Side-chain replacements in a nanobody against bacterial polynucleotide kinase

The target is a bacterial polynucleotide kinase, possibly a single domain of it: MDGWIGVDLDGTLAHLGGYKGMDFIGSPITVMVNRVKRWLELGIRVKILTARVADDPDGHNKKVIEAYLKQHVGQVLEITCQKDMNMFELWDDRCVQVVKNTGLRVGEERRIHTREAAAR

The starting nanobody, numbered sequentially along its chain, is: QVQLVESGGGSVQAGGSLRLSCAASGVTSSIYPQGWFRQAPGKQREFVAAILVRNGFMYYADSVKGRFTITRDNAKNTMYLQMDSLKPEDTAVYYCNALLDLHSPSDDLYWGQGTQVTVSS

The two are predicted to dock like this:
């Protein structure tokens, strides 16, 4: 088994301040870079999951990201725009976490539980 | 107060097998990585294998894939490294480790004291 953690680039690993073209990536977000470095040090598979490579036929955007990763993470990581069945965790500033098999956001279960306790 | 205690090291001829154990105490986290690293004389410490507790995902260095197997006995809170088809280049001190919080950017790793594995030609 070779599960992987997916990490978004813009807004998660790198600061996002506004669109400045595909050749620009913002400064590294230190806490997130440190987290990724720790996972890699422990042998855990990490991929950058980014829309930047969704339409990249000559591989230019991928090479810009690889240089960024070598500079700020210390090694090149796999880069993809697709998840697969082995992604077990996603770090992304644009997601809403749901509780498995419920359709509820994290935290919405407390409201249901609190109302049930009050009705008793 | 995490403690990691390694055992199972020793000497064996090339082609032989050993099983290393790493017993953990003081751990209450539900999910954390545990792993094995090794260090040969004059070399930097290198990753060998890792397991994510409760997820069951396992990771191997390319040099040991197909020969080494990491497993965990959750009831005994013990991690194992089964080493088969041993080669002289596997000779090293083997260390187990653990990280209590997978998500922490800065937590200290906990390390055992190491166990020697020696593989003769």
């Amino acid at each position: 088994m070779d599960g992987w953690i997916g990490v978004d680039l813009d807004g998660t690993l790198a600061h996002l301040g506004g669109y400045k073209g595909m050749d620009f990536i913002g400064s590294p977000i230190t806490v997130m870079v440190n987290r990724v470095k720790r996972w890699l040090e422990l042998g855990i598979r990490v991929k950058i999951l980014t829309a930047r490579v969704a339409d990249d036929p000559d591989g230019h955007n991928k090479k810009v990201i690889e240089a960024y990763l070598k500079q700020h993470v210390g090694q090149v990581l796999e880069i993809t725009c697709q998840k697969d069945m082995n992604m077990f965790e996603l770090w992304d500033d644009r997601c809403v976490q749901v509780v498995k098999n419920t359709g509820l956001r994290v935290g919405e279960e407390r409201r249901i539980h609190t109302r049930e306790a009050a009705a008793r | 107060q995490v403690q990691l205690v390694e055992s199972g090291g020793g000497s064996v001829q090339a082609g032989g097998s050993l099983r290393l154990s790493c017993a953990a105490s003081g751990v209450t986290s539900s999910i954390y990585p545990q792993g094995w690293f090794r260090q040969a004389p004059g070399k930097q410490r290198e990753f060998v294998a890792a397991i994510l507790v409760r997820n069951g995902f396992m990771y191997y260095a390319d040099s040991v894939k197909g020969r080494f197997t990491i497993t965990r006995d959750n009831a005994k809170n013990t991690m194992y490294l089964q080493m088969d088809s041993l080669k002289p280049e596997d000779t090293a001190v083997y260390y187990c480790n653990a990280l209590l919080d997978l998500h922490s950017p800065s937590d200290d790793l906990y390390w055992g004291q190491g166990t020697q594995v020696t593989v003769s030609s």

All structures here are predicted, and the binding outcomes are computed from them rather than measured.

The first variant carries p.Phe57Leu in CDR2, and the short version is that binding is likely much worse. The binder's Phe57 lies against target Met1, Gly3 and Phe88, whereas leucine reaches only Phe88. Binder Tyr59 also loses touch with target Gly43. A broad, flat ring seems to span this patch better than a smaller, branched side chain. The starting design remains the running best.

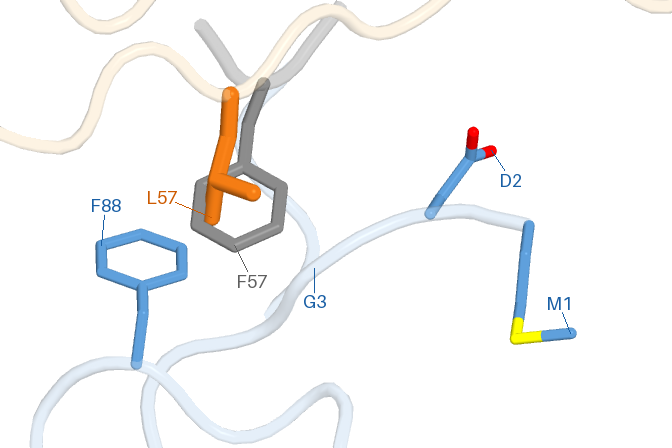
The site of p.Phe57Leu with target Met1, Asp2, Gly3 and Phe88, showing the old side chain in gray, the new one in orange and target residues in blue. Dashes in these pictures mark polar contacts in a single prediction; the discussion ignores those that don't recur across predictions.

Also in CDR2, p.Tyr59Gly probably impairs binding. Tyrosine hydrogen-bonds to the backbone of target Gly3 and rests against Gly3, Gly43, Ile44 and Arg45. Glycine, with no side chain, only grazes target Met1 and Asp2. Contacts gained elsewhere apparently cannot make up for the missing ring, and the replacement is dropped.

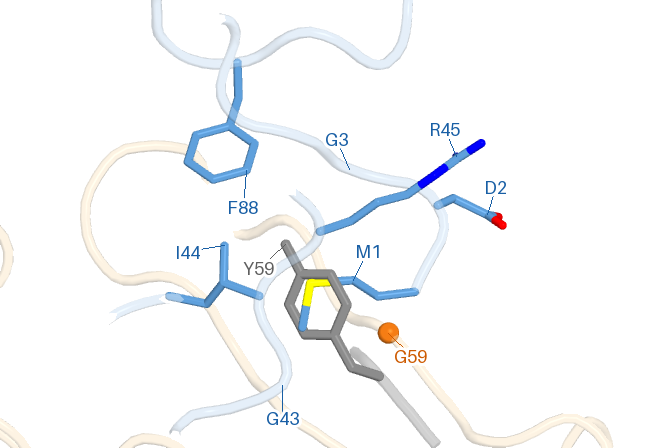
The site of p.Tyr59Gly with target Met1, Asp2, Gly3, Gly43, Ile44, Arg45 and Phe88.

In CDR3, p.His103Pro is expected to weaken the complex. Histidine hydrogen-bonds through its backbone to target Arg35, bonds to Glu89 and sits against Glu89 and Trp91. Proline, which has no hydrogen-bond donor and restricts the backbone, merely brushes target Val31. The backbone bond from binder Leu102 to target Trp39 disappears too. Although binder Tyr32 picks up a bond to target Glu89, histidine stays.

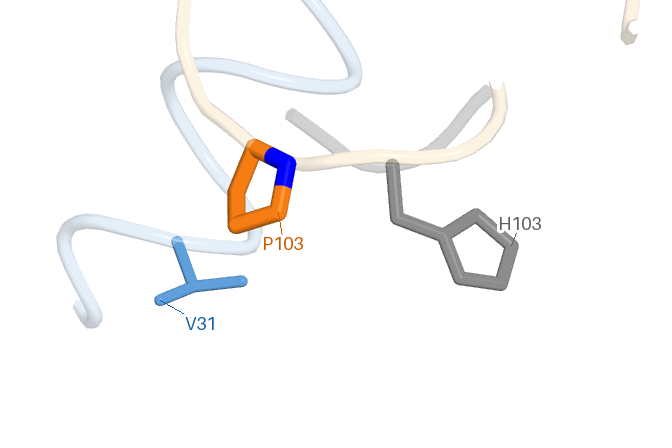
The site of p.His103Pro with target Val31, the old binder overlaid on the new pose.

For the binder carrying p.Asp108Val in CDR3, predicted association is disfavored relative to the running best. Aspartate only skims target Arg38, and valine makes no lasting contact, while binder Phe57 loses target Met1. These small changes explain little, though a negative charge near the arginine may help. Aspartate is kept.

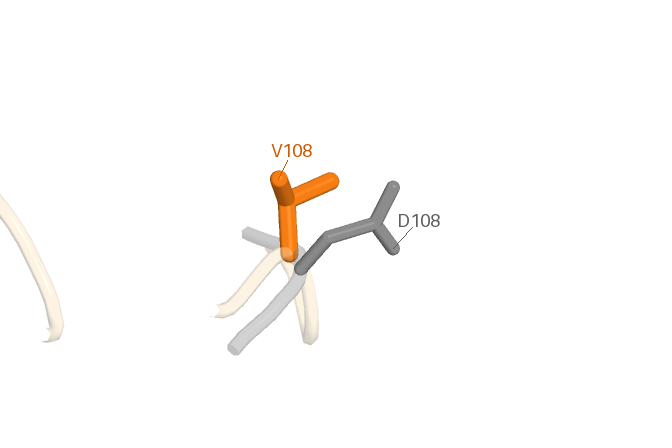
The site of p.Asp108Val, with no target residue near enough to draw.

The next variant pairs p.His103Trp with p.Leu109Val in CDR3, and the short version is likely far worse binding. Histidine engages target Arg35, Glu89 and Trp91, and leucine meets target Leu42, but the variant cannot be placed reliably on the target. Tryptophan may be too bulky or valine too short. Their effects cannot be separated, and neither is kept.

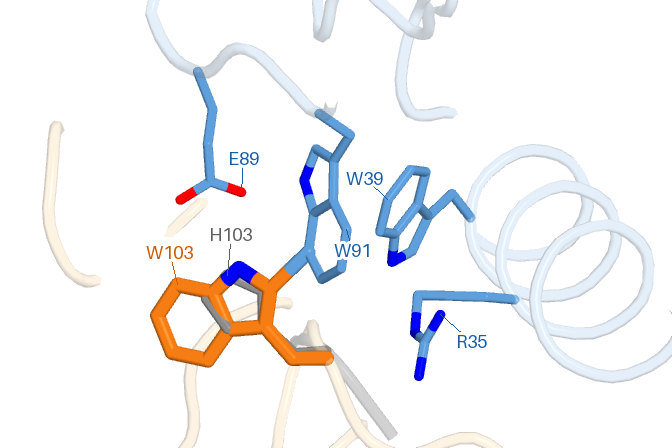
The site of p.His103Trp with target Arg35, Trp39, Glu89 and Trp91.

The CDR3 replacement p.Asp107Asn probably makes no real difference to binding. Both residues hydrogen-bond to target Arg38 through the binder's backbone, which suggests that the charge here contributes little. The running best is unchanged.

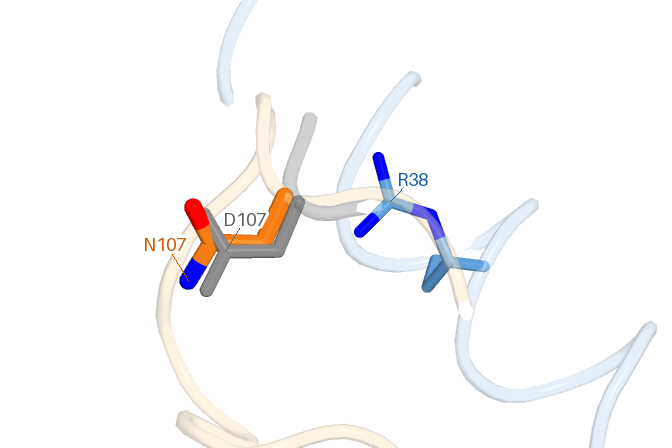
The site of p.Asp107Asn with target Arg38.

Nearby in CDR3, p.Ser104Trp is expected to weaken the complex greatly. Serine lightly touches target Arg38, and tryptophan just as lightly touches Arg35. The contacts do not explain so large a loss, although a bulky ring might strain the loop beside binder His103. Serine stays.

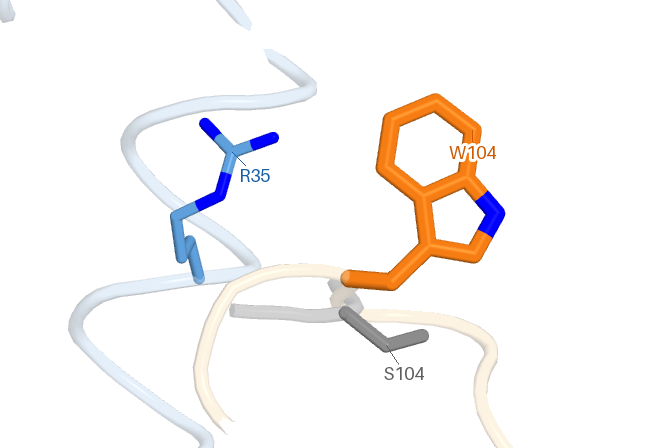
The site of p.Ser104Trp with target Arg35.

With p.Tyr59Phe in CDR2 and p.Leu102Gln in CDR3, modelled association is on par with the running best. Lacking the hydroxyl, phenylalanine loses the bond to target Gly3 but lies against Gly3, Ile44 and Phe88. Glutamine gives up leucine's hold on target Trp39 and only grazes Arg38. The pose shifts, and binder Tyr32 now meets target Trp39 and bonds to Glu89. This rearrangement may offset the losses, so neither replacement is shown to be harmless alone. The pair is not adopted.

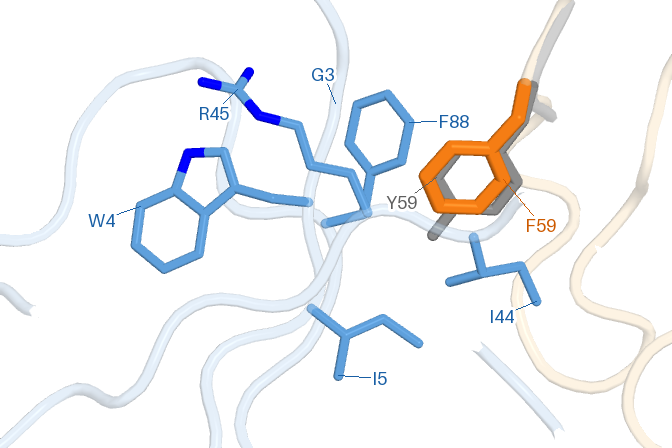
The site of p.Tyr59Phe with target Gly3, Trp4, Ile5, Ile44, Arg45 and Phe88, the old binder overlaid on the new pose.

For p.Gln34Asn in CDR1 with p.Pro105Gly in CDR3, the short version is likely much worse binding. Glutamine has no stable target contact, while proline nestles against target Val31 and Arg35. No trustworthy pose emerges for the variant. Glycine could loosen the loop, or asparagine could disturb the nanobody's own structure, and both replacements are discarded.

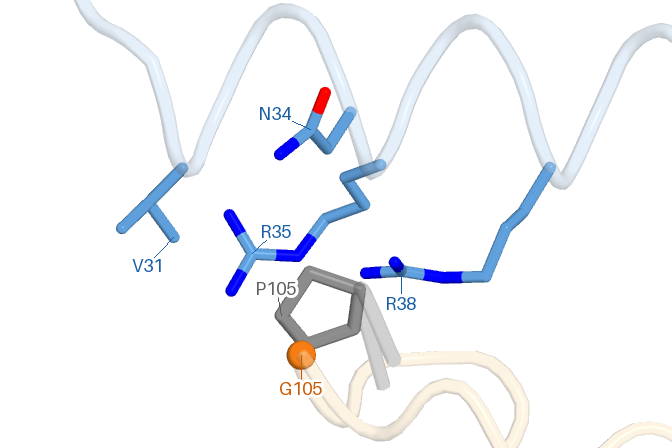
The site of p.Pro105Gly with target Val31, Asn34, Arg35 and Arg38.

Back in CDR2, p.Tyr59His probably impairs binding. Histidine bonds to target Asp2 and still meets Arg45, but gives up tyrosine's contacts with Gly3, Gly43 and Ile44. Taken with the glycine and phenylalanine variants, this suggests that coverage by a large, mostly nonpolar ring matters more than simply having a hydrogen bond. Tyrosine stays.

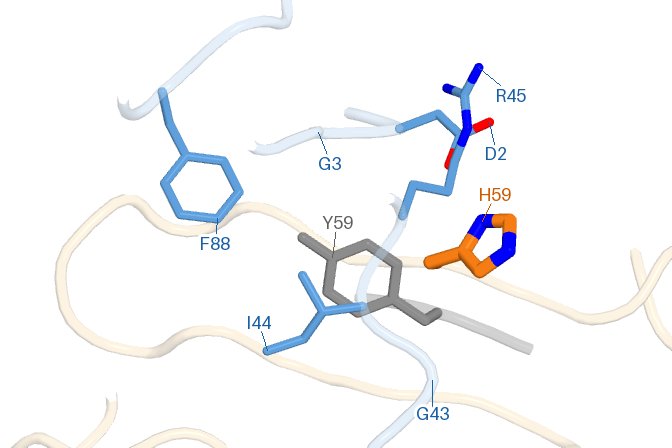
The site of p.Tyr59His with target Asp2, Gly3, Gly43, Ile44, Arg45 and Phe88.

Together, p.Asn55Gly in CDR2 and p.Leu109Phe in CDR3 are expected to weaken the complex. Glycine loses asparagine's faint touch on target Phe88, and binder Phe57 loses target Met1. The new phenylalanine keeps leucine's contact with target Leu42 and adds Glu41, so an extra contact is no guarantee of a gain. Either replacement could be responsible, and neither is kept.

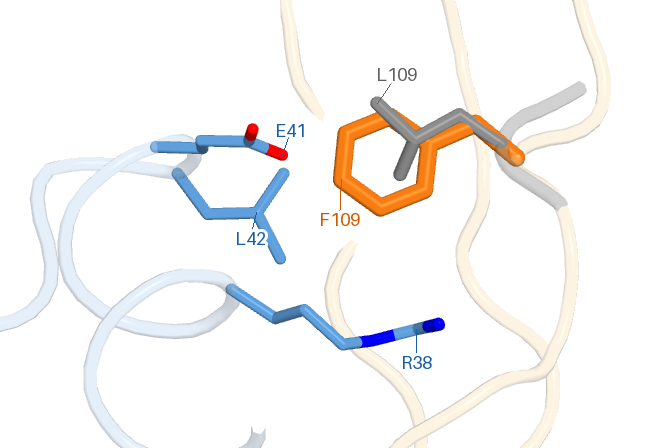
The site of p.Leu109Phe with target Arg38, Glu41 and Leu42.

For the binder carrying p.Met58Lys in CDR2 and p.Asp107Gln in CDR3, predicted association is favored over the running best. Glutamine keeps aspartate's backbone bond to target Arg38, settles against Arg35 and Arg38, and adds a hydrogen bond to Trp39. Binder Leu109 also reaches target Arg38. Lysine trades methionine's slight contact with target Met1 for one with Asp2, whose charge it complements. Glutamine's longer reach and lysine's charge could each contribute, but neither is tested alone. This variant becomes the running best.

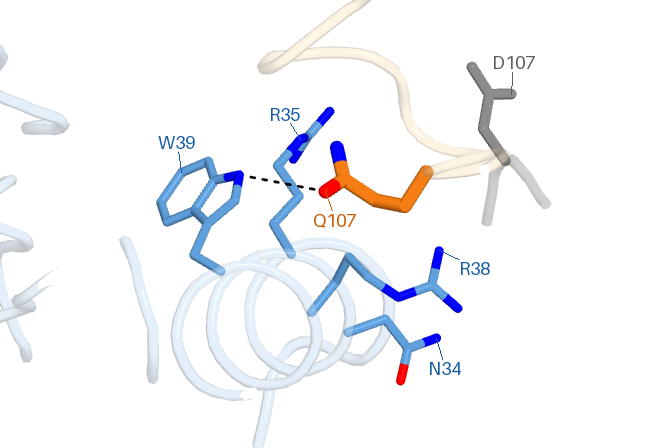
The site of p.Asp107Gln with target Asn34, Arg35, Arg38 and Trp39.

The short version for p.Pro33Tyr in CDR1 is likely better binding. In the running best, proline contacts target Ile44. Tyrosine covers both Leu42 and Ile44 and hydrogen-bonds to the Leu42 backbone. Its ring plausibly suits these nonpolar side chains while its hydroxyl satisfies a polar backbone group. Neighboring contacts adjust: binder Leu102 gains target Ile44, and binder Gln107 no longer presses against target Arg35 and Arg38. Tyr33 joins Lys58 and Gln107 in the running best.

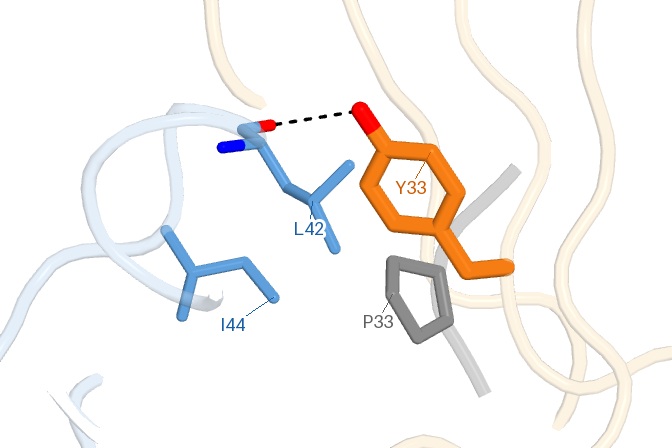
The site of p.Pro33Tyr with target Leu42 and Ile44.

Combining p.Tyr32Phe in CDR1 with p.Asp108Glu in CDR3 probably makes little difference to binding. Phenylalanine loses tyrosine's marginal contact with target Glu89, and glutamate skims target Arg38 as aspartate does. Both are conservative changes at the edge of the interface, and they are not carried forward.

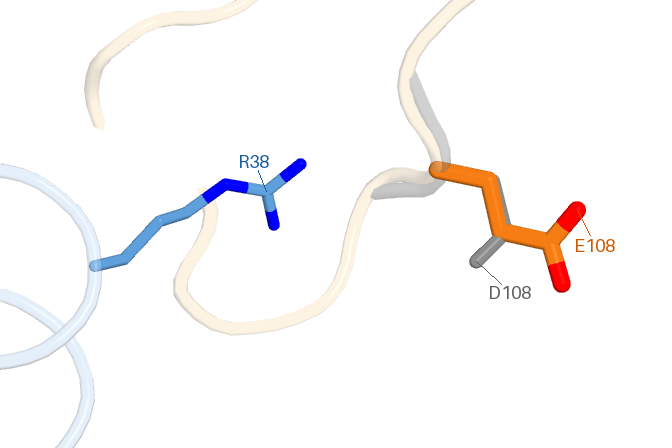
The site of p.Asp108Glu with target Arg38, in the variant that also carries p.Tyr32Phe.

On its own, p.Asp108Glu is expected to leave the complex about as stable as before. The light contact with target Arg38 persists. Since glutamate is tolerated and valine was not, charge may matter more here than length. Aspartate remains.

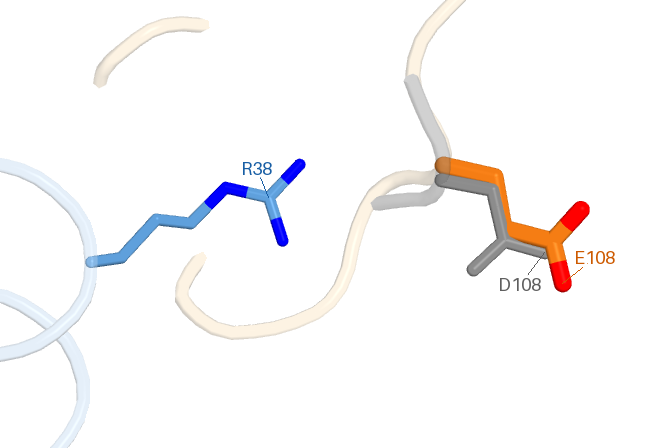
The site of p.Asp108Glu alone with target Arg38.

With p.Asn55Tyr in CDR2 and p.His103Pro in CDR3, modelled association is disfavored relative to the running best. Where asparagine only brushes target Phe88, tyrosine lies against Phe88 and Glu89 and bonds to the latter. Proline, however, loses all of histidine's contacts, and binder Leu102 lets go of target Trp39. The earlier result for proline alone makes it the likelier cause, leaving the tyrosine's value unknown. Neither is kept.

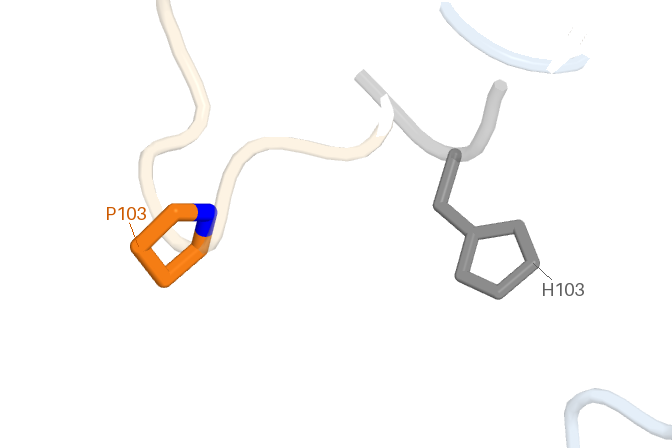
The site of p.His103Pro, the old binder overlaid on the new pose, with no target residue near enough to draw.

For p.Leu102Ile with p.Gln107Val, both in CDR3, the short version is likely no change in binding. Isoleucine loses leucine's close fit against target Trp39 and Ile44 but keeps the backbone bond to Trp39, and valine keeps the backbone bond to target Arg38. Binder Pro105 gains contact with target Asn34 and a backbone bond to Arg38. Main-chain bonding may explain the tolerance, and the running best stands.

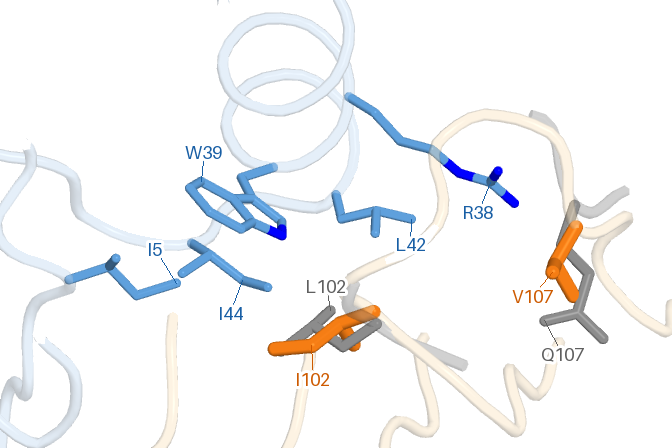
The sites of p.Leu102Ile and p.Gln107Val with target Ile5, Arg38, Trp39, Leu42 and Ile44.

In CDR1, p.Ser29Asp probably has no appreciable effect on binding. Neither residue makes a lasting contact with the target, so the added charge presumably has no partner. Serine is retained.

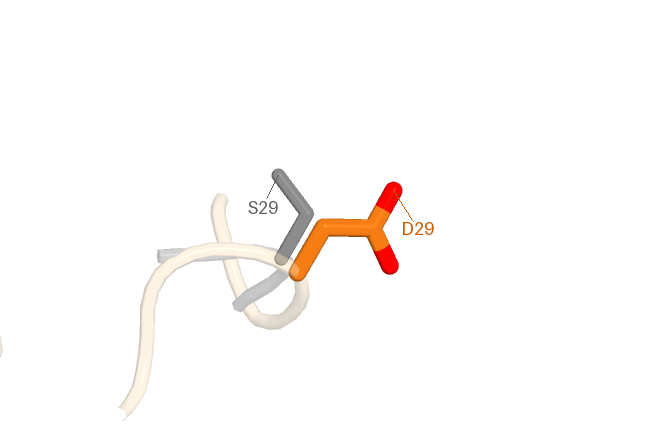
The site of p.Ser29Asp, with no target residue near enough to draw.

The best design overall carries p.Pro33Tyr, p.Met58Lys and p.Asp107Gln. Its interface is modelled with confidence, and it is predicted to bind far better than the starting nanobody: QVQLVESGGGSVQAGGSLRLSCAASGVTSSIYYQGWFRQAPGKQREFVAAILVRNGFKYYADSVKGRFTITRDNAKNTMYLQMDSLKPEDTAVYYCNALLDLHSPSQDLYWGQGTQVTVSS

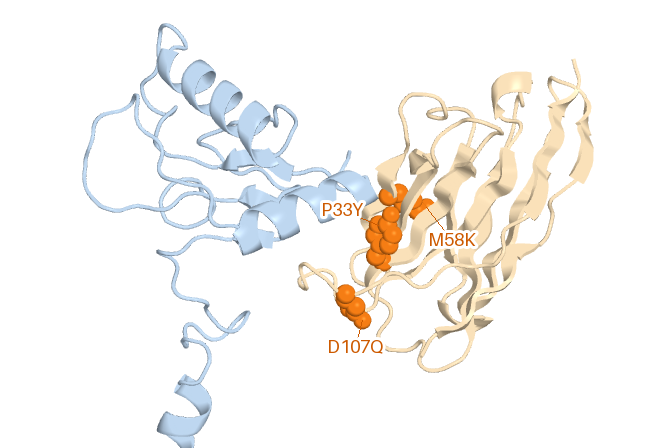
The whole final complex, with the target in pale blue, the binder in pale orange and the side chains that differ from the start as orange spheres.

Against this target, the predictions favor aromatic rings over the patch formed by its Gly3, Leu42, Gly43, Ile44 and Phe88. On the binder, that means Tyr33, Phe57 and Tyr59, with both tyrosines also bonding to the target's backbone. The binder's Phe37, Phe47, Leu52 and Leu109 add nonpolar contact around them.

Along the target's helix, the predictions favor a CDR3 that preserves backbone bonds from binder positions 102, 103 and 107 to target Trp39, Arg35 and Arg38, respectively. Binder His103 also supplies a polar ring for target Glu89 and Trp91, and binder Pro105 fits against target Val31 and Arg35. Position 107 accepts several side chains, with glutamine favored in combination with Lys58, and position 108 appears to prefer an acidic one.

The changes the predictions advise against are smaller side chains in place of the rings at binder positions 57 and 59, proline at 103, tryptophan at 104 and valine at 108. Tryptophan at 103, glycine at 105 and valine or phenylalanine at 109 also call for caution, though each was tried only alongside another replacement.